# Reading an antibody interface on an ABM domain

The surface in front of us is a stretch of helices beside a few strands, with charged side chains scattered among hydrophobic ones. It belongs to an ABM domain-containing protein from Micromonosporaceae, and our binder is an antibody Fv. Every structure and binding change here comes from computation, not from the bench.

The target: MLTLINEFTVTGDVDEFLAVLEDFNKYMSTQPGSGGYRLLRSTRRPGVFVELADWESAEAHQAAVRSEGFLPLVARLRPLVEKSVPDLYETLRVEETVAG

The starting binder: VH: EVQLVESGGGLIQPGGSLRLSCSASEFTFSNYLMTWVRQAPGKGLEWVSIIGRDGSSDYADSVKGRFSISRDDSRNTLYLQMNSLRAEDTAVYYCARDQPPKKPGSIELILDIWGQGTMVTVSS VL: QSALTQPPSASGSPGQSVTISCTGTRSFNISNNDVSWYQQHPGKAPKLIISETNKRPSGVPARFSGSKSGNRASLTVSGLQTEDEADYYCSSNDYLGFILVFGTGTKVTVL

Numbering runs sequentially along each chain, not by an antibody scheme. Each variant is compared with the best design so far, the incumbent.

## Hydrophobic contacts with the helices

We begin with heavy Ile50 to Met and light Tyr95 to Met. All told, this variant is predicted to bind more weakly. In the incumbent, Ile50 in CDR-H2 rests on target Leu71, and Tyr95 in CDR-L3 on target Val65 and Phe70. Flexible methionines may fill these places less well, but the variant has no reliable pose to inspect.

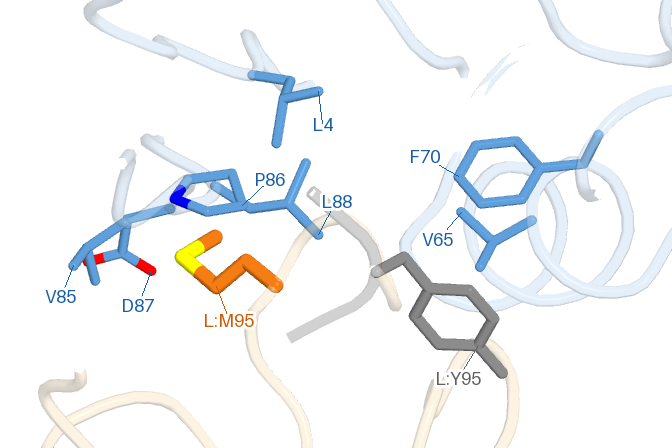
Light Tyr95 to Met, overlaid on the earlier pose near target Val65 and Phe70, with the old side chain gray, the new orange and the target blue. Here and below, any dashes link polar atoms that lie close in one sampled model; the discussion ignores those that don't recur across predictions.

Once heavy Ile50 to Leu and heavy Leu109 to Arg are introduced, predicted binding becomes much weaker. Again the placement is uncertain. Leu109 in CDR-H3 only grazes target Arg66, and an arginine there could bring like charges together.

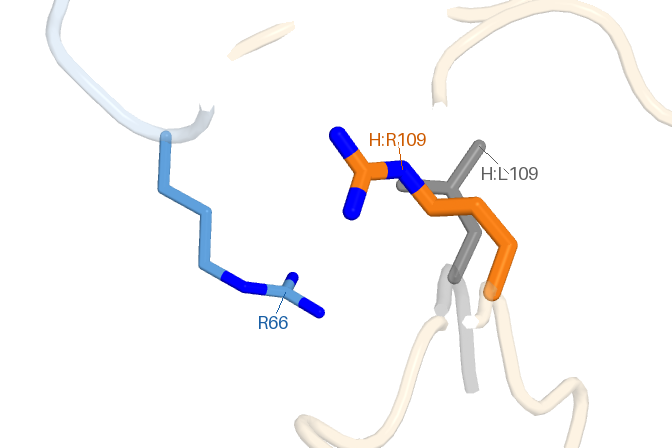
Heavy Leu109 to Arg, with target Arg66.

## The third loops and their neighbors

Now take light Gly97 to Phe and light Leu100 to Pro, both in CDR-L3. The predicted verdict on binding: improved. Gly97 hardly reached the target, whereas the phenylalanine lies against target Arg78, whose long side chain can suit an aromatic ring. Light Phe98 also gains contact with target Val65 and Arg66. Position 100 has no steady contact either way, though proline could shape the loop. We carry both mutations forward.

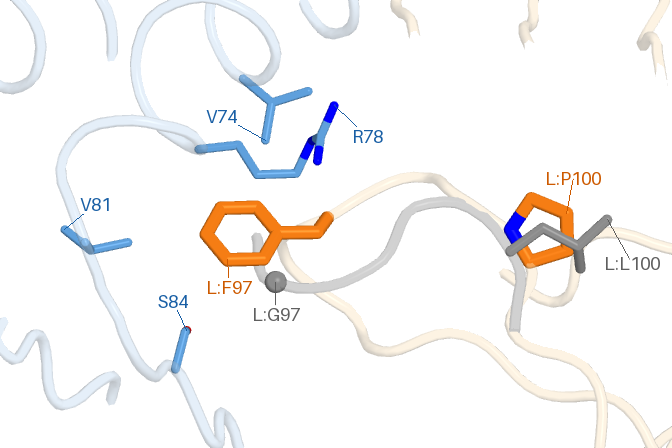
Light Gly97 to Phe and Leu100 to Pro, with the old binder overlaid on the new pose, near target Val74, Arg78, Val81 and Ser84.

Next come heavy Pro100 to Asn and light Asp94 to Gly. This variant's modelled grip is far looser than before. Pro100 in CDR-H3 lay against target Arg66, and Asp94 in CDR-L3 against target Pro86; neither replacement keeps a steady contact. Heavy Lys103 and Ser106 also lose backbone hydrogen bonds to target Gln62, with Ser106 bonding to Arg66 instead, which suggests a shifted loop.

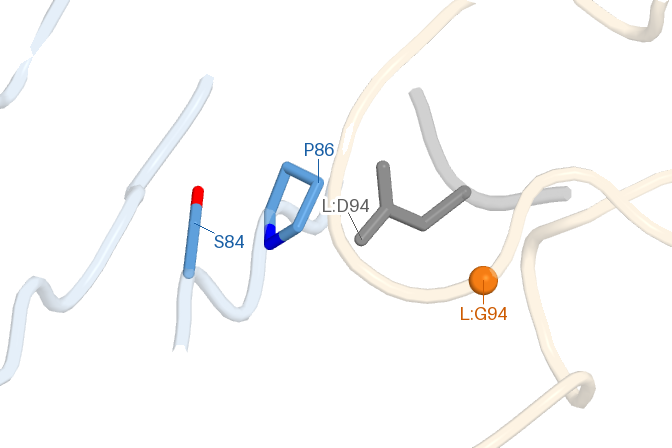
Light Asp94 to Gly, with target Ser84 and Pro86.

With heavy Arg53 to Thr and light Phe97 to Gly installed, we expect an inferior binder. Threonine cannot keep the CDR-H2 salt bridge to target Glu68, and glycine gives up the ring against target Arg78. New light-chain contacts along target residues 83 to 85 apparently do not compensate.

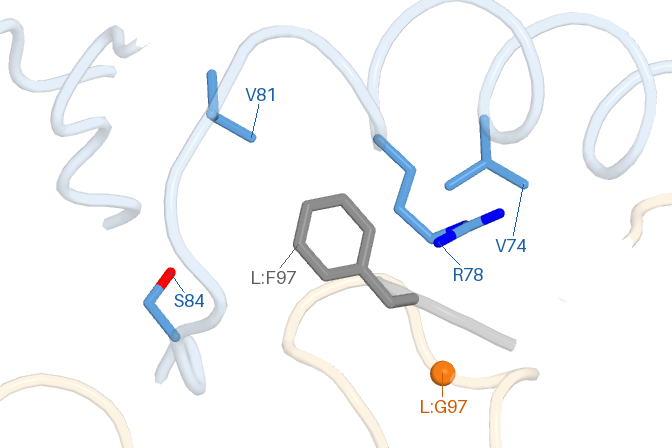
Light Phe97 to Gly, with target Val74, Arg78, Val81 and Ser84.

Consider heavy Pro100 to Gly with light Ser27 to Asp. Overall, the variant is computed to bind more weakly. Asp27 in CDR-L1 adds a salt bridge to target Lys83, which serine simply touched, but Gly100 scarcely reaches target Arg66. Losing proline's contact and rigidity may outweigh the new charge pair.

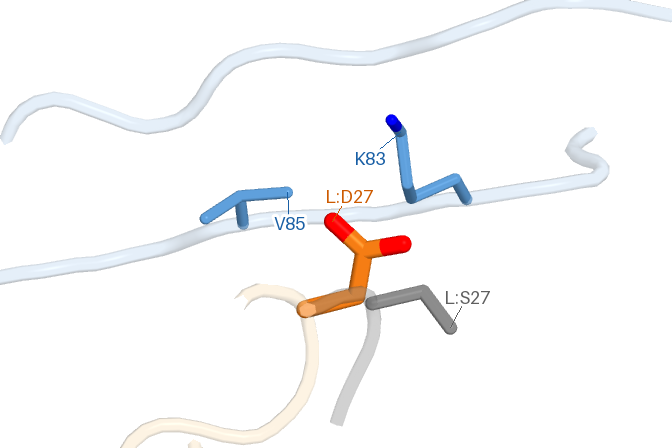
Light Ser27 to Asp, with target Lys83 and Val85.

When heavy Asp98 to Ser and heavy Gly105 to Ala go in, predicted binding falls sharply. In the incumbent's CDR-H3, Asp98 forms a salt bridge with target Arg66, and Gly105 a backbone hydrogen bond with target Gln62. Serine lacks the charge and alanine may strain the backbone, but no dependable pose emerges to check this.

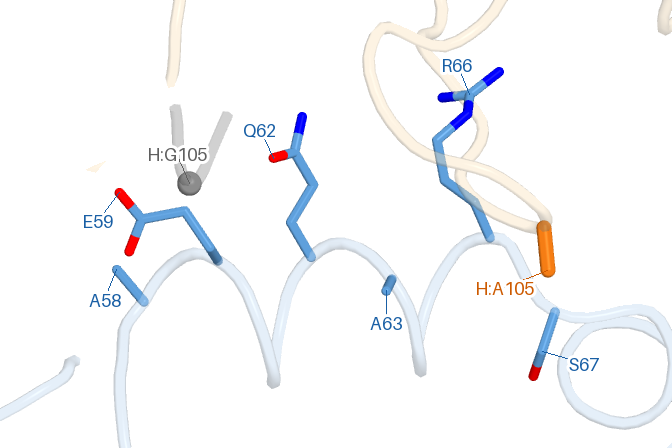
Heavy Gly105 to Ala, overlaid on the earlier pose near target Glu59, Gln62 and Arg66.

## CDR-H2 and the CDR-H3 tip

For heavy Asp58 to Ser with light Tyr95 to Ser, the computed verdict is much worsened binding. Asp58 in CDR-H2 touches target Ala75 and pairs with Arg78, while Tyr95 now nestles among target Leu4, His61 and Pro86. Serines offer neither the charge nor the bulk, and the model cannot place this variant with confidence.

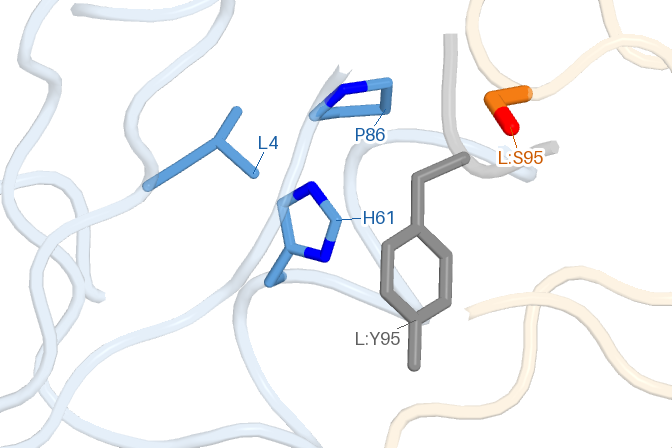
Light Tyr95 to Ser, with target Leu4, His61 and Pro86.

At the CDR-H3 tip, we try heavy Pro104 to His and heavy Ile107 to Val. The predicted grip is looser than before. Yet histidine keeps the contact with target Glu59 and adds a hydrogen bond, and valine still meets target Val65. The contacts do not explain this loss.

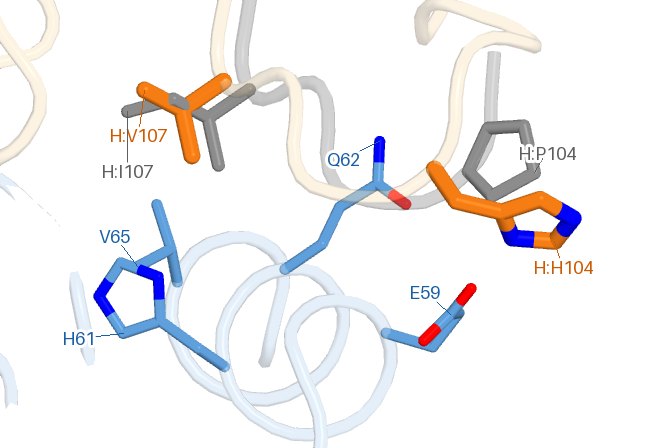
Heavy Pro104 to His and Ile107 to Val, with target Glu59, His61, Gln62 and Val65.

With heavy Asp58 to Tyr and heavy Lys103 to Gly in place, the model expects a far inferior binder. Gly103 keeps its backbone hydrogen bond to target Gln62. Tyr58 still touches target Ala75 but forfeits the salt bridge to Arg78, the likelier cost, although added flexibility in CDR-H3 could also matter.

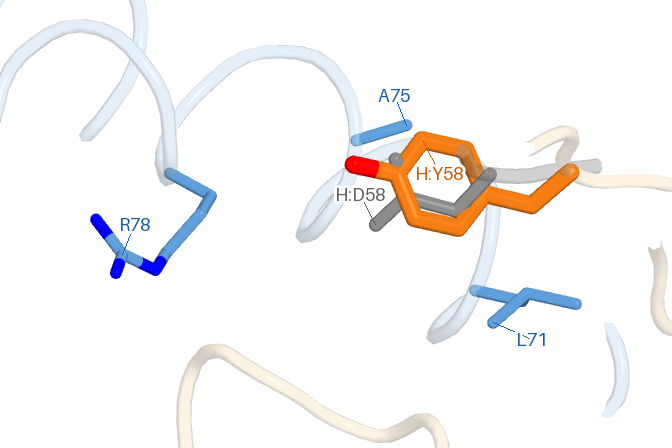
Heavy Asp58 to Tyr, with target Leu71, Ala75 and Arg78.

## CDR-L1 and CDR-H3

Turn to heavy Pro101 to Ser and light Arg26 to Tyr. Taken together, they are predicted to strengthen binding. Pro101 only brushed target Gln62 and Arg66, whereas serine makes a backbone hydrogen bond to Gln62. Arg26 had no steady partner; tyrosine settles against target Lys83 and removes a positive charge near it. Light Asn32 loses its hydrogen bond to target Asp87, and light Leu96 its contact with target Phe8, but this pair becomes the incumbent.

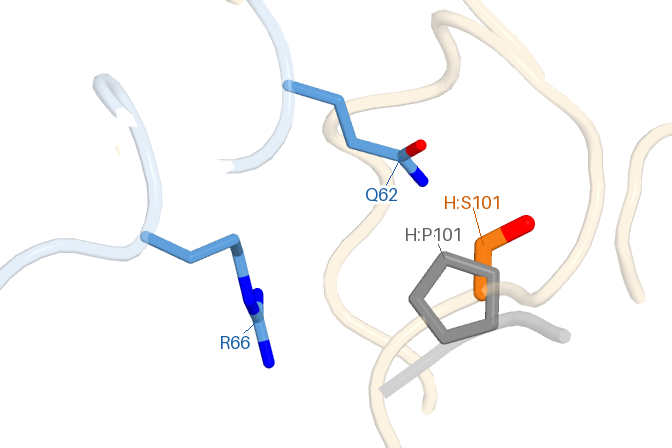
Heavy Pro101 to Ser, with target Gln62 and Arg66.

Once heavy Ile107 to Leu and light Ser31 to Gly are added, the modelled binding becomes tighter. Leucine keeps target Val65 and also reaches Gln62, perhaps because it branches farther from the backbone. Position 31 has no steady contact before or after, but nearby light Tyr26 and Asn32 gain hydrogen bonds to target Glu82 and Asp87. Heavy Ser101 and Lys103 lose theirs to target Gln62. Both mutations stay.

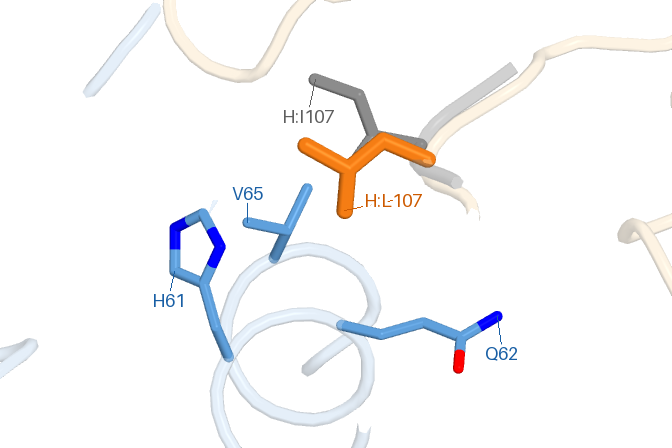
Heavy Ile107 to Leu, with target His61, Gln62 and Val65.

## Around the target's arginines

Now heavy Asp58 to Met and light Phe97 to Trp. The predicted verdict: greatly worsened. Methionine spreads over target Leu71, Val74 and Ala75, and tryptophan extends beyond target Arg78 to Val74, Val81 and Ser84. But the salt bridge to Arg78 disappears, as do heavy Pro100's contact with target Arg66 and light Tyr26's with target Lys83. Extra hydrophobic contact seems a poor exchange.

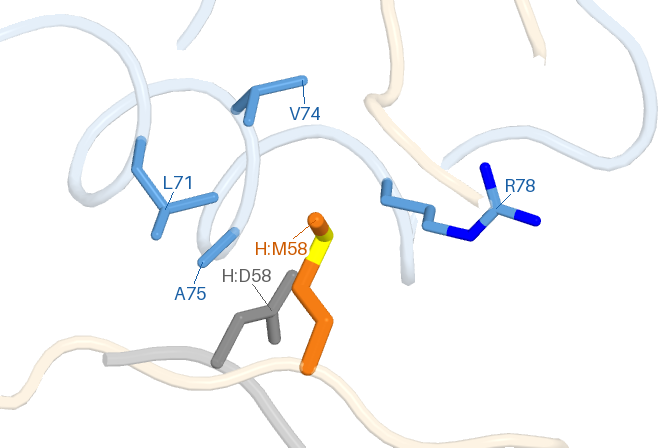
Heavy Asp58 to Met, with target Leu71, Val74, Ala75 and Arg78.

The variant with heavy Leu109 to Trp and light Asp94 to Ile has a much looser computed grip. Tryptophan presses on target Arg66, which leucine only skimmed, while heavy Asp98 loses its salt bridge and heavy Glu108 its backbone hydrogen bond to that arginine. Ile94, meanwhile, lets go of target Pro86.

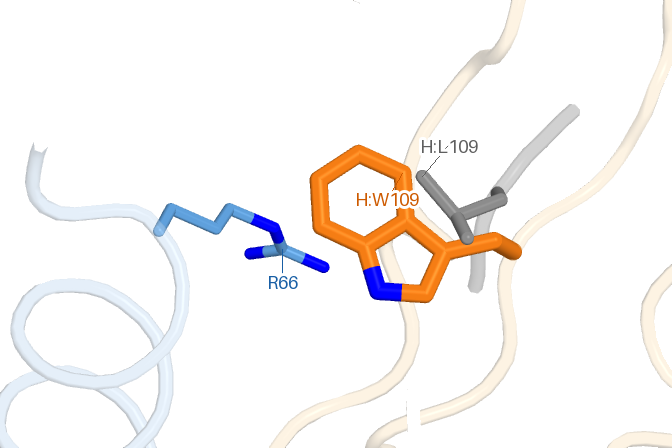
Heavy Leu109 to Trp, with target Arg66.

With heavy Leu109 to Lys and light Tyr26 to Pro installed, the prediction is a markedly inferior binder. Proline gives up the hydrogen bond to target Glu82 and hardly meets Lys83. Lysine finds no steady partner, and heavy Glu108 again loses its bond to target Arg66. Since arginine, tryptophan and lysine all accompany large losses, Leu109 may support the loop's shape, though it never changes alone.

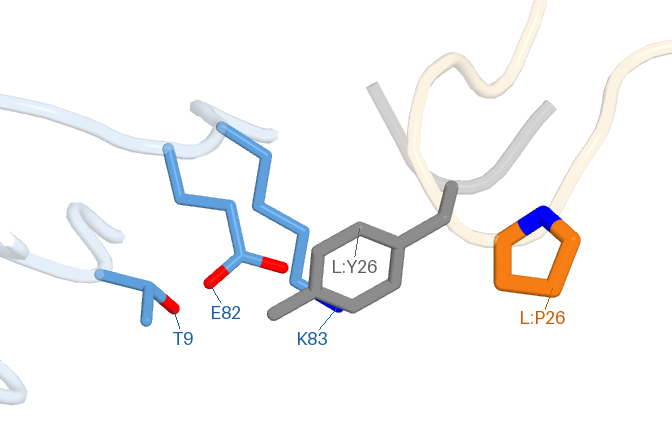
Light Tyr26 to Pro, with target Thr9, Glu82 and Lys83.

## What this surface asks for

The best design carries heavy Ser101 and Leu107 with light Tyr26, Gly31, Phe97 and Pro100. Its interface is confidently modelled, and it is predicted to bind far better than the start.

Its sequence: VH: EVQLVESGGGLIQPGGSLRLSCSASEFTFSNYLMTWVRQAPGKGLEWVSIIGRDGSSDYADSVKGRFSISRDDSRNTLYLQMNSLRAEDTAVYYCARDQPSKKPGSLELILDIWGQGTMVTVSS VL: QSALTQPPSASGSPGQSVTISCTGTYSFNIGNNDVSWYQQHPGKAPKLIISETNKRPSGVPARFSGSKSGNRASLTVSGLQTEDEADYYCSSNDYLFFIPVFGTGTKVTVL

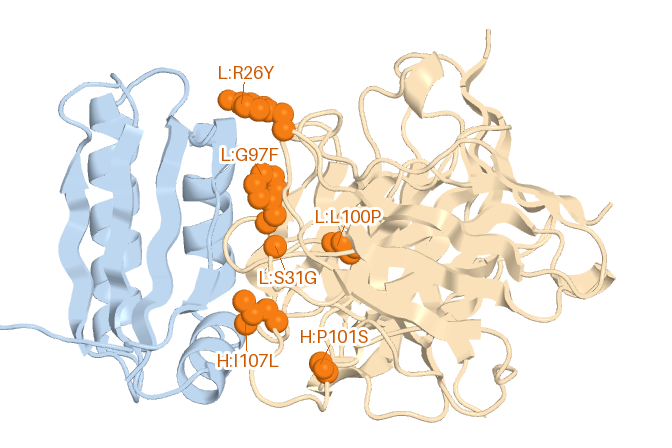
The final complex, with the target pale blue, the binder pale orange and side chains that differ from the start as orange spheres.

Because mutations came in pairs, each position's role remains an inference. The predictions favor complementary charges: aspartates at heavy 58 and 98 for target Arg78 and Arg66, and arginine at heavy 53 for target Glu68. They favor aromatics at light 95 among target Leu4, His61 and Phe70, at light 97 against Arg78, and at light 26 beside Glu82 and Lys83. Heavy Ile50 and Leu107 supply aliphatic contact with target Leu71 and Val65, and light Asp94 meets target Pro86.

The predictions also favor keeping heavy Pro100, Pro104 and Gly105, where CDR-H3 follows target Arg66, Glu59 and Gln62. They argue against bulkier or positive side chains at heavy 109, and against trading a salt bridge for more hydrophobic contact.